# Redesigning a nanobody against a Bacillota general stress protein

The target was a general stress protein from Bacillota.

Target sequence: MTVVKSYINDESLERDINKLKELNIDPTDVFVLSHDDDRTARIVEHTDYNNIDYNNKDIGKAFDKQGDELRAKLIEIGLSKADAEDYEEKMDEGKVFLISKDDKAKEVLE

Starting nanobody sequence: QVQLVESGGGLVQAGGTLKLSCAASGSSGPPDWMAWYRQAPGKQRELVASINKGDKTEYADSVKGRFTISKDNAENTLYLRMNSLKPEDTAVYYCKASTLEGGRWYGYWGQGTQVTVSS

Computed backbone of the complex, before any changes:
């Protein structure tokens, strides 16, 4: 199942990304999403292992910032419609989301 | 940009051994994460084994102790040695490589190689 955690503090997110590297999770199954592409890219580039990226499979790229597009992409990742609506609202509040399609992420994310 | 070619599949009797190879080309170096997946008829594709840049390995529970993933960075080749094969190991086996290119992760798949285990 998909594992989701939200963050306001970039350093906390960077630490959790580095923990995921220790689990040997396919980096293409891990996503870092927000309404701010530059912030998301900077966070991923600051991780010590450089193995996990914001997912560029059409998510996180130059969003037009319309909520419908972001919610549709969250559903494609595997989130319910209700969760996609909730998470998009929280991204509007300035939160950044870490999402893993590999549920081993639960072992290190609390 | 990365091309993956699997080989080594075939028909084998239960209890037998096969060694699969996956040659990677078109990258500026060894891929950062590589894995074998398999897909049996009527089932979803599943991860069999993975190996990362630091040589950390992981296996599906169904193959632990029987299968060994390894790589040769000089030959840019991924291997899967499959021992004690069972009919339920019958599937198309796919190689996957994930690479970090220009700050982004890209996933690449091979075309697959058939493994058939007869009883």
């Amino acid at each position: 199942m998909t594992v989701v955690k939200s963050y306001i503090n970039d350093e906390s997110l960077e630490r959790d990304i580095n923990k995921l590297k220790e689990l040997n999770i396919d980096p293409t199954d891990v996503f870092v999403l927000s309404h701010d592409d530059d912030r998301t890219a900077r966070i991923v580039e600051h991780t010590d292992y450089n193995n996990i990226d914001y997912n560029n499979k059409d998510i996180g790229k130059a969003f037009d910032k319309q909520g419908d597009e972001l919610r549709a992409k969250l559903i494609e990742i595997g989130l319910s419609k209700a969760d996609a609506e909730d998470y998009e609202e929280k991204m509007d509040e300035g939160k950044v989301f870490l999402i893993s399609k590999d549920d081993k992420a639960k072992e290190v994310l609390e | 940009q990365v091309q993956l070619v699997e080989s080594g599949g075939g028909l084998v009797q239960a209890g037998g051994t096969l060694k699969l190879s996956c040659a990677a080309s078109g990258s500026s170096g060894p891929p950062d994460w590589m894995a074998w997946y398999r897909q049996a008829p009527g089932k979803q594709r599943e991860l069999v084994a993975s190996i990362n840049k630091g040589d950390k390995t992981e296996y599906a529970d169904s193959v632990k102790g029987r299968f060994t993933i390894s790589k040769d960075n000089a030959e840019n080749t991924l291997y899967l040695r499959m021992n004690s094969l069972k009919p339920e190991d019958t599937a198309v086996y796919y190689c996957k490589a994930s690479t970090l290119e220009g700050g982004r992760w890209y996933g690449y798949w091979g075309q697959g190689t058939q493994v058939t285990v007869s009883s």

All structures and changes in binding described here were computational predictions, and none was measured.

## 1. Positions 58 and 102

With arginine in place of the nanobody's Glu58 and serine in place of Gly102, the predicted interface became far weaker than that of the starting baseline. Glu58 had rested against target Lys104, whereas Gly102 had no stable contact. The variant could not be placed reliably, so its contacts offered no explanation.

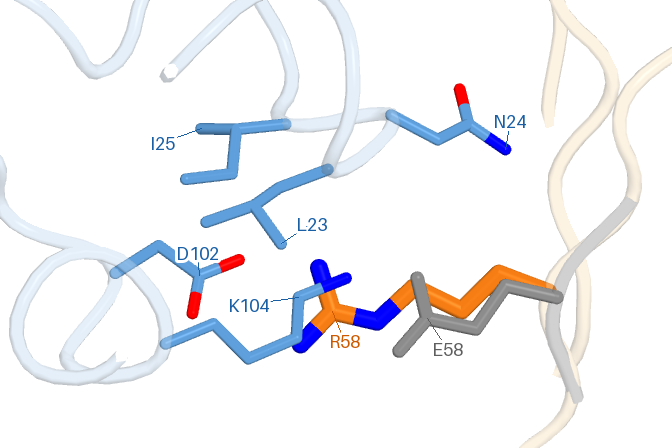
Arginine (orange) in place of Glu58 (gray), with target Asn24, Asp102 and Lys104 (blue). Here and below, any dashes link polar atoms that lie close in one sampled model; the text goes by what most predictions agree on, which may be fewer bonds.

## 2. Positions 56 and 106

For asparagine in place of Lys56 and threonine in place of Tyr106, predicted binding was essentially flat, and the baseline stood. Position 56 kept its backbone hydrogen bond to target Asn24 but lost its bond to the target's Glu22 backbone. A new bond from binder Asn52 to Asn24 may have compensated. Either residue at 106 only grazed target Thr28.

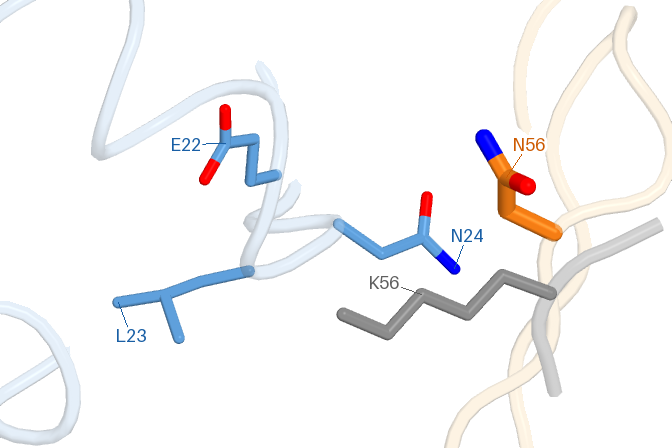
Asparagine in place of Lys56, with target Glu22, Leu23 and Asn24.

## 3. Positions 104 and 107

Serines in place of Arg104 and Gly107 gave a modelled interface about equal to the baseline's and were not kept. Position 104 traded a glancing contact with target Asp53 for one with target Lys57. Ser107 settled against target Thr28, while binder Lys96 lost its hydrogen bond there and binder Asn52 gained one to target Asn24.

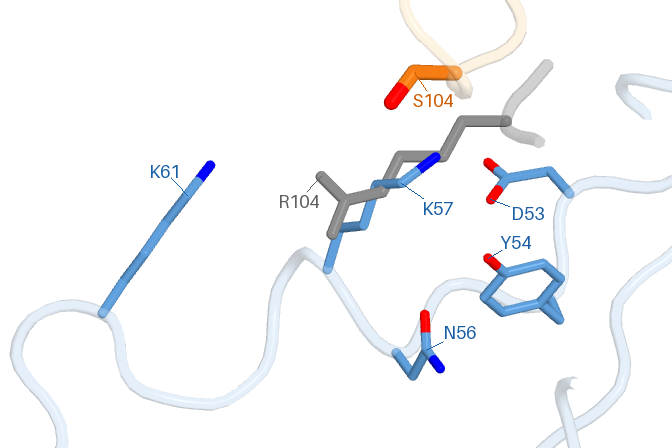
Serine in place of Arg104, with target Asp53, Tyr54 and Lys57.

## 4. Positions 98 and 105

Glycine in place of Ser98 and serine in place of Trp105 were predicted to be highly detrimental, leaving no dependable binding geometry. Ser98 had hydrogen-bonded to target Asp26. Trp105 had covered target Pro27, Asn51, Ile52 and Asp53 and bonded to the Asn51 backbone. The smaller residues presumably could not supply these interactions.

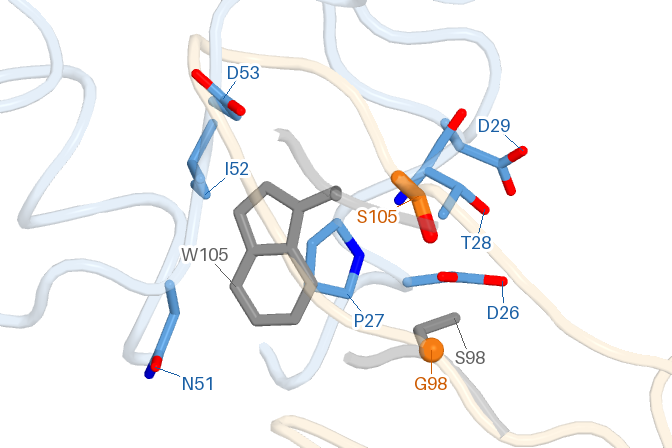
Serine in place of Trp105 and glycine in place of Ser98, with target Asp26, Pro27 and Asn51.

## 5. Positions 51 and 106

The design with tyrosine in place of Ile51 and arginine in place of Tyr106 hardly moved predicted binding and was not adopted. Before and after, these positions only brushed target Asn24 and Thr28, respectively, which may explain the tolerance. Binder Asn52 again gained a hydrogen bond to Asn24.

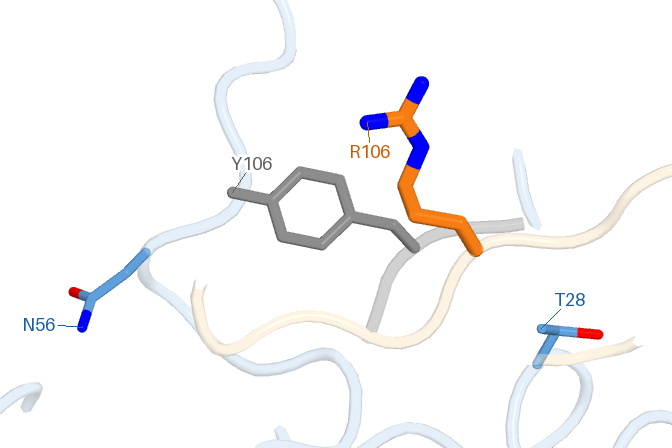
Arginine in place of Tyr106, with target Thr28 and Asn56.

## 6. Positions 98 and 100

With lysines in place of Ser98 and Leu100, the computed interface became far weaker and its geometry uncertain. Leu100 had scarcely reached target Asn51's neighbour, Asn50, whereas Ser98 had bonded to target Asp26. Although lysine complements aspartate in charge, it may have been too long for the space serine occupied.

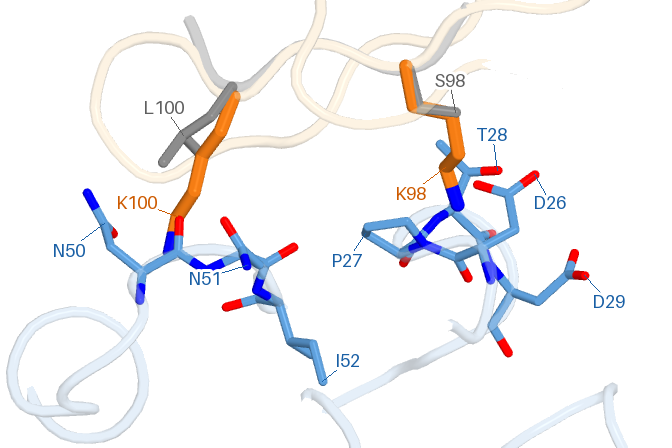
Lysines in place of Ser98 and Leu100, with target Asp26, Pro27 and Asn50.

## 7. Positions 33 and 105

For methionine in place of Trp33 and isoleucine in place of Trp105, predicted binding fell steeply, and no credible arrangement emerged. Trp33 had lain across target Ile25, Asp26 and Pro27 and hydrogen-bonded to target Asn24. Both replacements were hydrophobic, suggesting that at least one site also needed tryptophan's broad ring or hydrogen-bond donor.

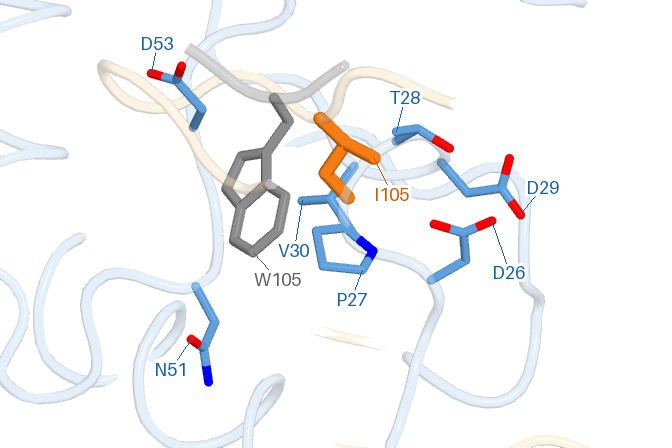
Isoleucine in place of Trp105, with target Pro27, Asn51 and Asp53.

## 8. Positions 96 and 106

Glutamine in place of Lys96 and serine in place of Tyr106 gave a modelled interface far poorer than the baseline's, with no settled orientation. Lys96 had formed a salt bridge with target Asp26 and a hydrogen bond with target Thr28. Since position 106 had tolerated threonine and arginine, the lost charge was the likelier cause.

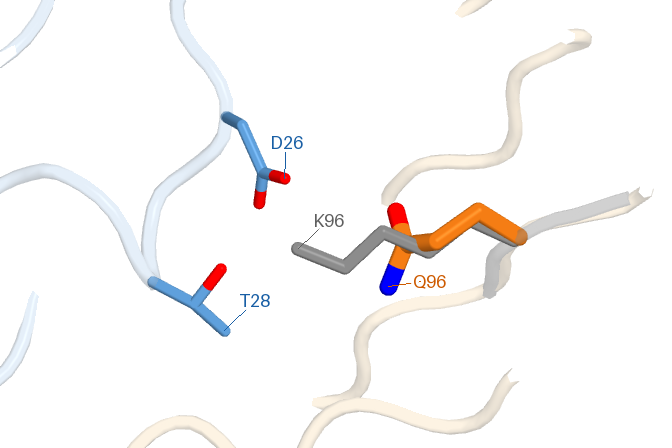
Glutamine in place of Lys96, with target Asp26 and Thr28.

## 9. Positions 33 and 98

Arginine in place of Trp33 and leucine in place of Ser98 were predicted to be detrimental. The pair removed the ring lying over target Ile25 to Pro27 and the hydroxyl serving target Asp26. The new contacts could not be determined, nor the two effects separated.

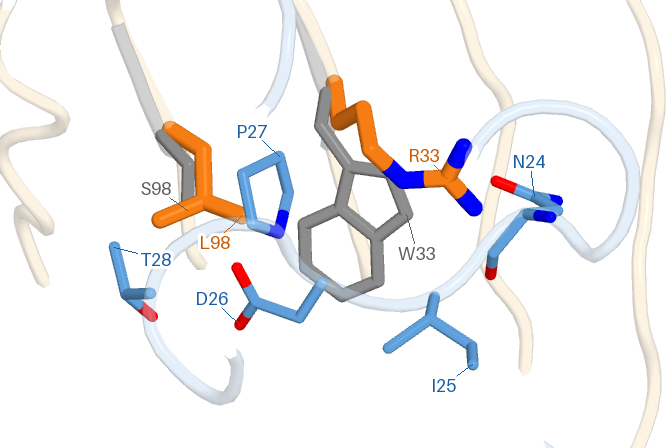
Arginine in place of Trp33 and leucine in place of Ser98, with target Asn24 to Thr28.

## 10. Positions 58 and 103

The design with arginines in place of Glu58 and Gly103 improved predicted binding and succeeded the starting sequence as the baseline. Arg58 added contact with target Asn24 and a salt bridge to target Asp102, while remaining against the like-charged target Lys104. Binder Lys56 gained a salt bridge to target Glu22. Arg103 only skimmed target Tyr54, much as glycine had. Because Arg58 had also appeared in design 1, any benefit from it seemed to depend on context.

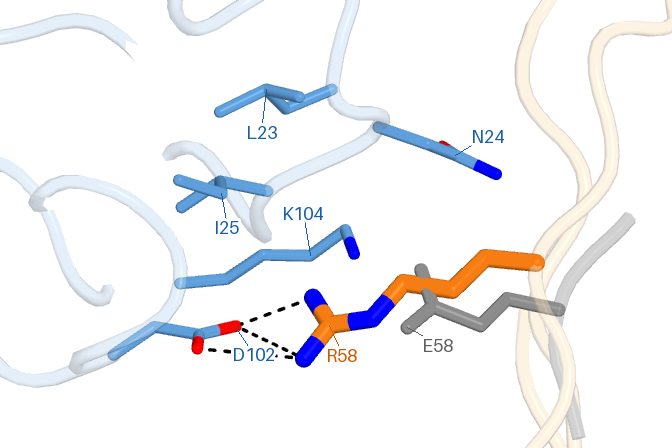
Arginine in place of Glu58, with target Asn24, Asp102 and Lys104.

## 11. Positions 51 and 58

With leucine in place of Ile51 and lysine in place of Arg58, the predicted interface became weaker. Leu51 made no lasting contact, and Lys58 merely grazed target Lys104, without the bridge to target Asp102. Positive charge alone was perhaps no substitute for arginine's reach. A backbone hydrogen bond from binder Ser50 to target Asn24 also disappeared, as did a salt bridge from binder Arg104 to target Asp58.

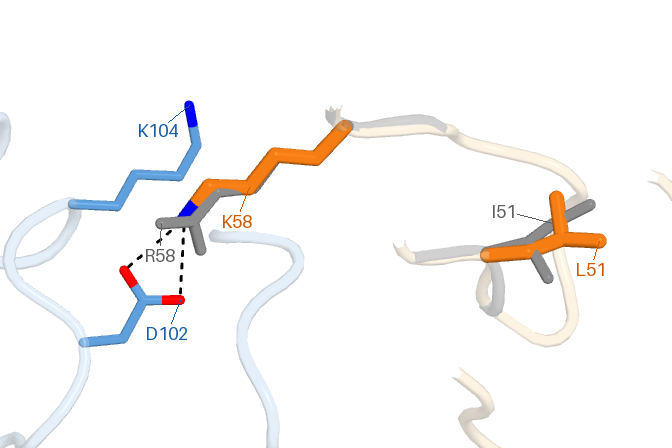
Lysine in place of Arg58 and leucine in place of Ile51, with target Asp102 and Lys104.

## 12. Positions 58 and 107

For leucines in place of Arg58 and Gly107, predicted binding dropped sharply, and the complex was poorly defined. Leucine could not maintain the salt bridge to target Asp102, and extra bulk at 107 might have crowded target Thr28, which glycine had lightly touched.

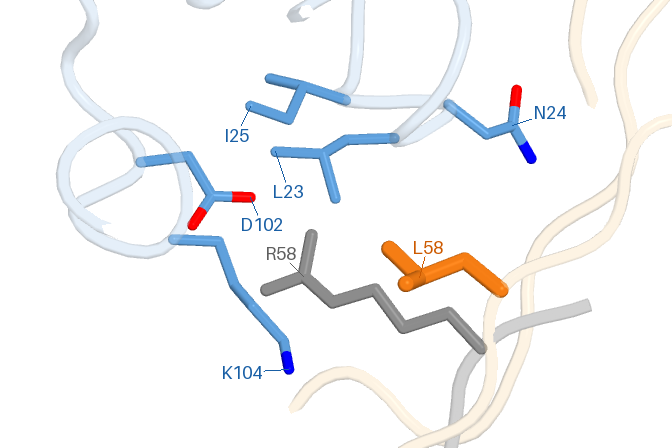
Leucine in place of Arg58, with target Asn24, Asp102 and Lys104.

## 13. Positions 51 and 98

Phenylalanine in place of Ile51 and methionine in place of Ser98 gave a computed interface far worse than the baseline's, without a trustworthy placement. Position 51 had earlier accepted tyrosine, so suspicion fell on methionine, which added bulk and removed the hydroxyl bonded to target Asp26.

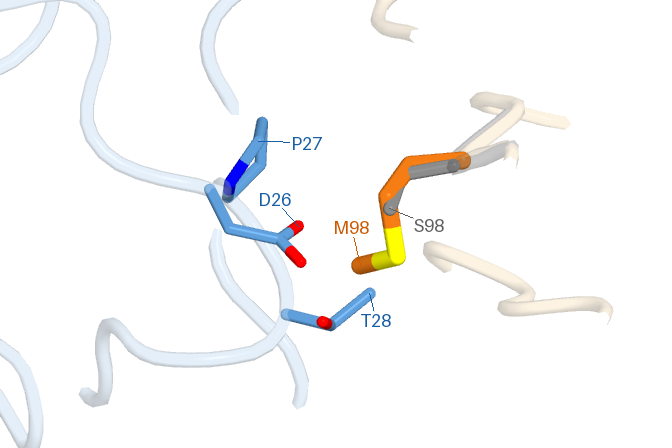
Methionine in place of Ser98, with target Asp26, Pro27 and Thr28.

## 14. Positions 52 and 102

Valine in place of Asn52 and serine in place of Gly102 were predicted to be beneficial, and both entered the baseline. Valine lay against target Asn24 as asparagine had, and position 102 still lacked a stable contact, so the gain may have been indirect.

Binder Trp33 gained packing against target Ile25, and binder Arg58 bonded to the Asn24 backbone, while binder Trp33 and Ser50 lost backbone-mediated bonds with Asn24. Binder Arg104 switched its salt bridge from target Asp58 to Asp53.

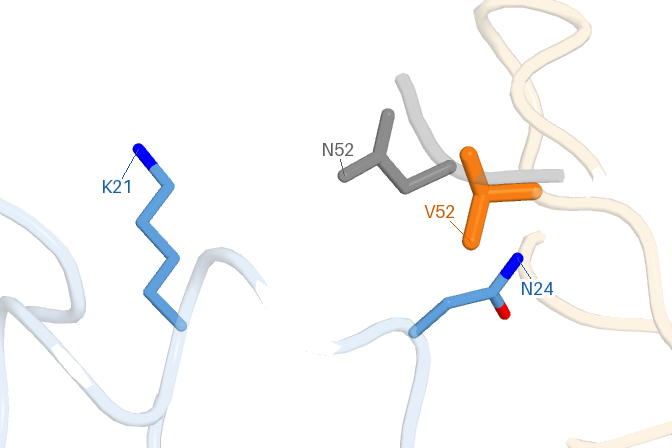
Valine in place of Asn52, with target Lys21 and Asn24.

## 15. Positions 50 and 106

The design with threonine in place of Ser50 and proline in place of Tyr106 severely impaired predicted binding and could not be positioned with confidence. Threonine's extra methyl may have disturbed the hydrogen bond to target Asn24. Alternatively, although Tyr106 had hardly met target Thr28, proline may have distorted the loop carrying binder Trp105.

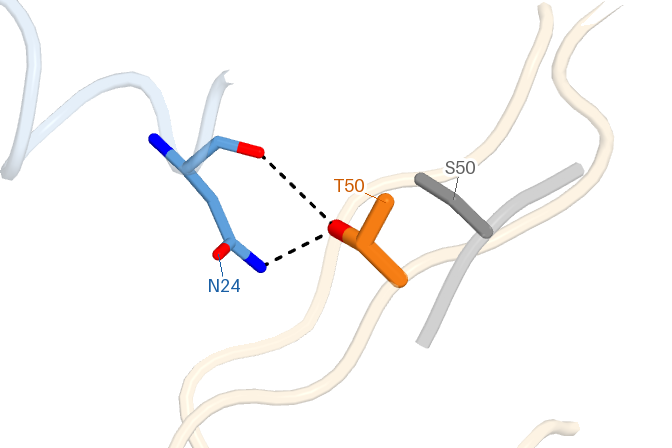
Threonine in place of Ser50, with target Asn24.

## 16. Positions 103 and 106

With tyrosine in place of Arg103 and histidine in place of Tyr106, the modelled interface became far weaker. In the current baseline, Arg103 hydrogen-bonded to the backbones of target Asn50 and Ile52 and leaned on target Tyr54. Tyr103 only brushed target Lys57, and binder Trp33 and Trp105 lost packing against target Ile25 and Asp53, respectively. Position 106 stayed peripheral, pointing to the loss of arginine as the probable cause.

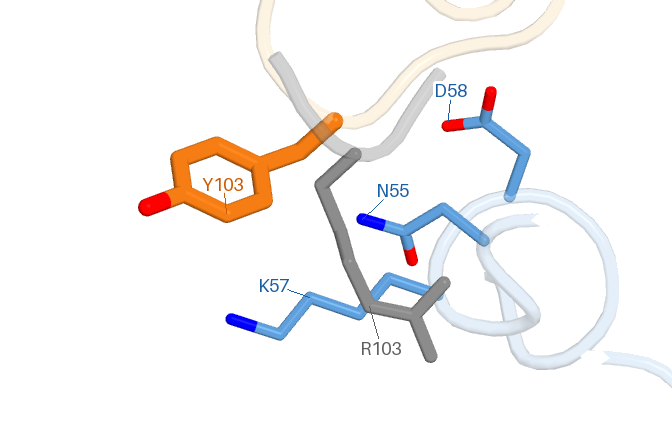
Tyrosine in place of Arg103, with target Asn55, Lys57 and Asp58.

## 17. Positions 50 and 103

For proline in place of Ser50 and lysine in place of Arg103, predicted binding was down by a wide margin. Pro50 lost the hydrogen bond to target Asn24, and Lys103, lacking arginine's forked donor group, only grazed target Asn51. Binder Trp33 and Arg58 also lost contacts with Asn24. New bonds from binder Arg58 and Trp105 to the target backbone, at Leu23 and Asn50 respectively, apparently did not compensate.

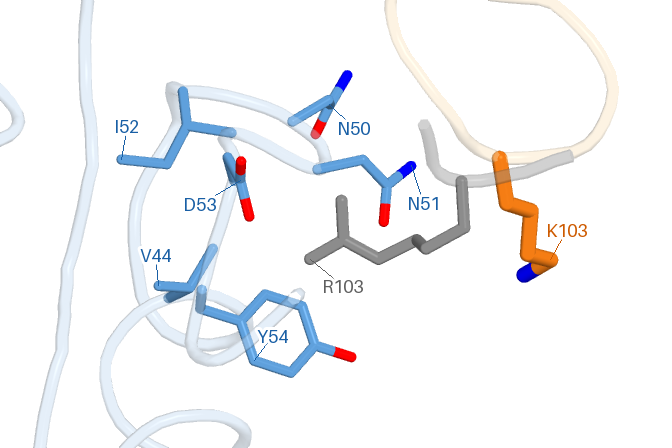
Lysine in place of Arg103, with target Asn50 to Tyr54.

## 18. Positions 98 and 103

Alanine in place of Ser98 and glycine in place of Arg103 were predicted to be detrimental. Ala98 sat against target Pro27 instead of bonding to target Asp26, which gained a hydrogen bond from binder Tyr37. Gly103 lost arginine's bonds and only skimmed target Asp53. Binder Trp105 no longer packed against Asp53, and binder Lys56 lost its bond to the target's Glu22 backbone, suggesting a wider loosening.

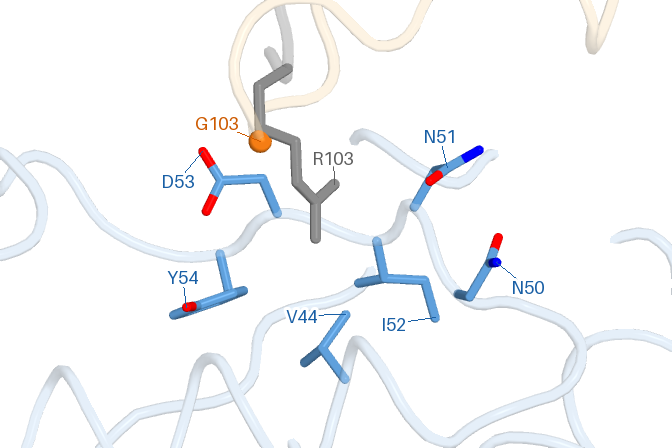
Glycine in place of Arg103, with target Asn50 to Tyr54.

## What the predictions favored

Design 14 was the best overall, carrying Val52, Arg58, Ser102 and Arg103 (numbered sequentially, not by an antibody scheme). Its predicted binding was far better than the starting nanobody's, although confidence in its interface was moderate.

Final sequence: QVQLVESGGGLVQAGGTLKLSCAASGSSGPPDWMAWYRQAPGKQRELVASIVKGDKTRYADSVKGRFTISKDNAENTLYLRMNSLKPEDTAVYYCKASTLESRRWYGYWGQGTQVTVSS

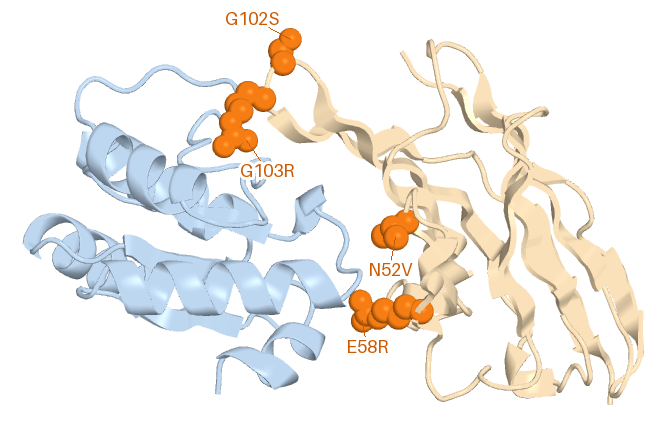
The final complex, with the target pale blue, the binder pale orange and the replaced side chains as orange spheres.

The predictions favored tryptophans at binder positions 33 and 105, both against target Pro27, with a lysine at 96 and a small hydroxyl side chain at 98 serving target Asp26. Around target Asn24, they favored binder Ser50, Val52 and Arg58, the last also reaching target Asp102. Along the target's Asn50 to Asn56 loop, they favored arginine at 103 for backbone hydrogen bonding, supported by binder Arg104's salt bridge to Asp53 and Leu100's packing against Asn51.

Because replacements came in pairs, these individual preferences remained inferences. Binder positions 51 and 106 tolerated some variation. The predictions disfavored designs that removed the interface tryptophans, neutralized Lys96, enlarged Ser98, introduced proline at 50 or 106, or exchanged Arg58 or Arg103, even for lysine.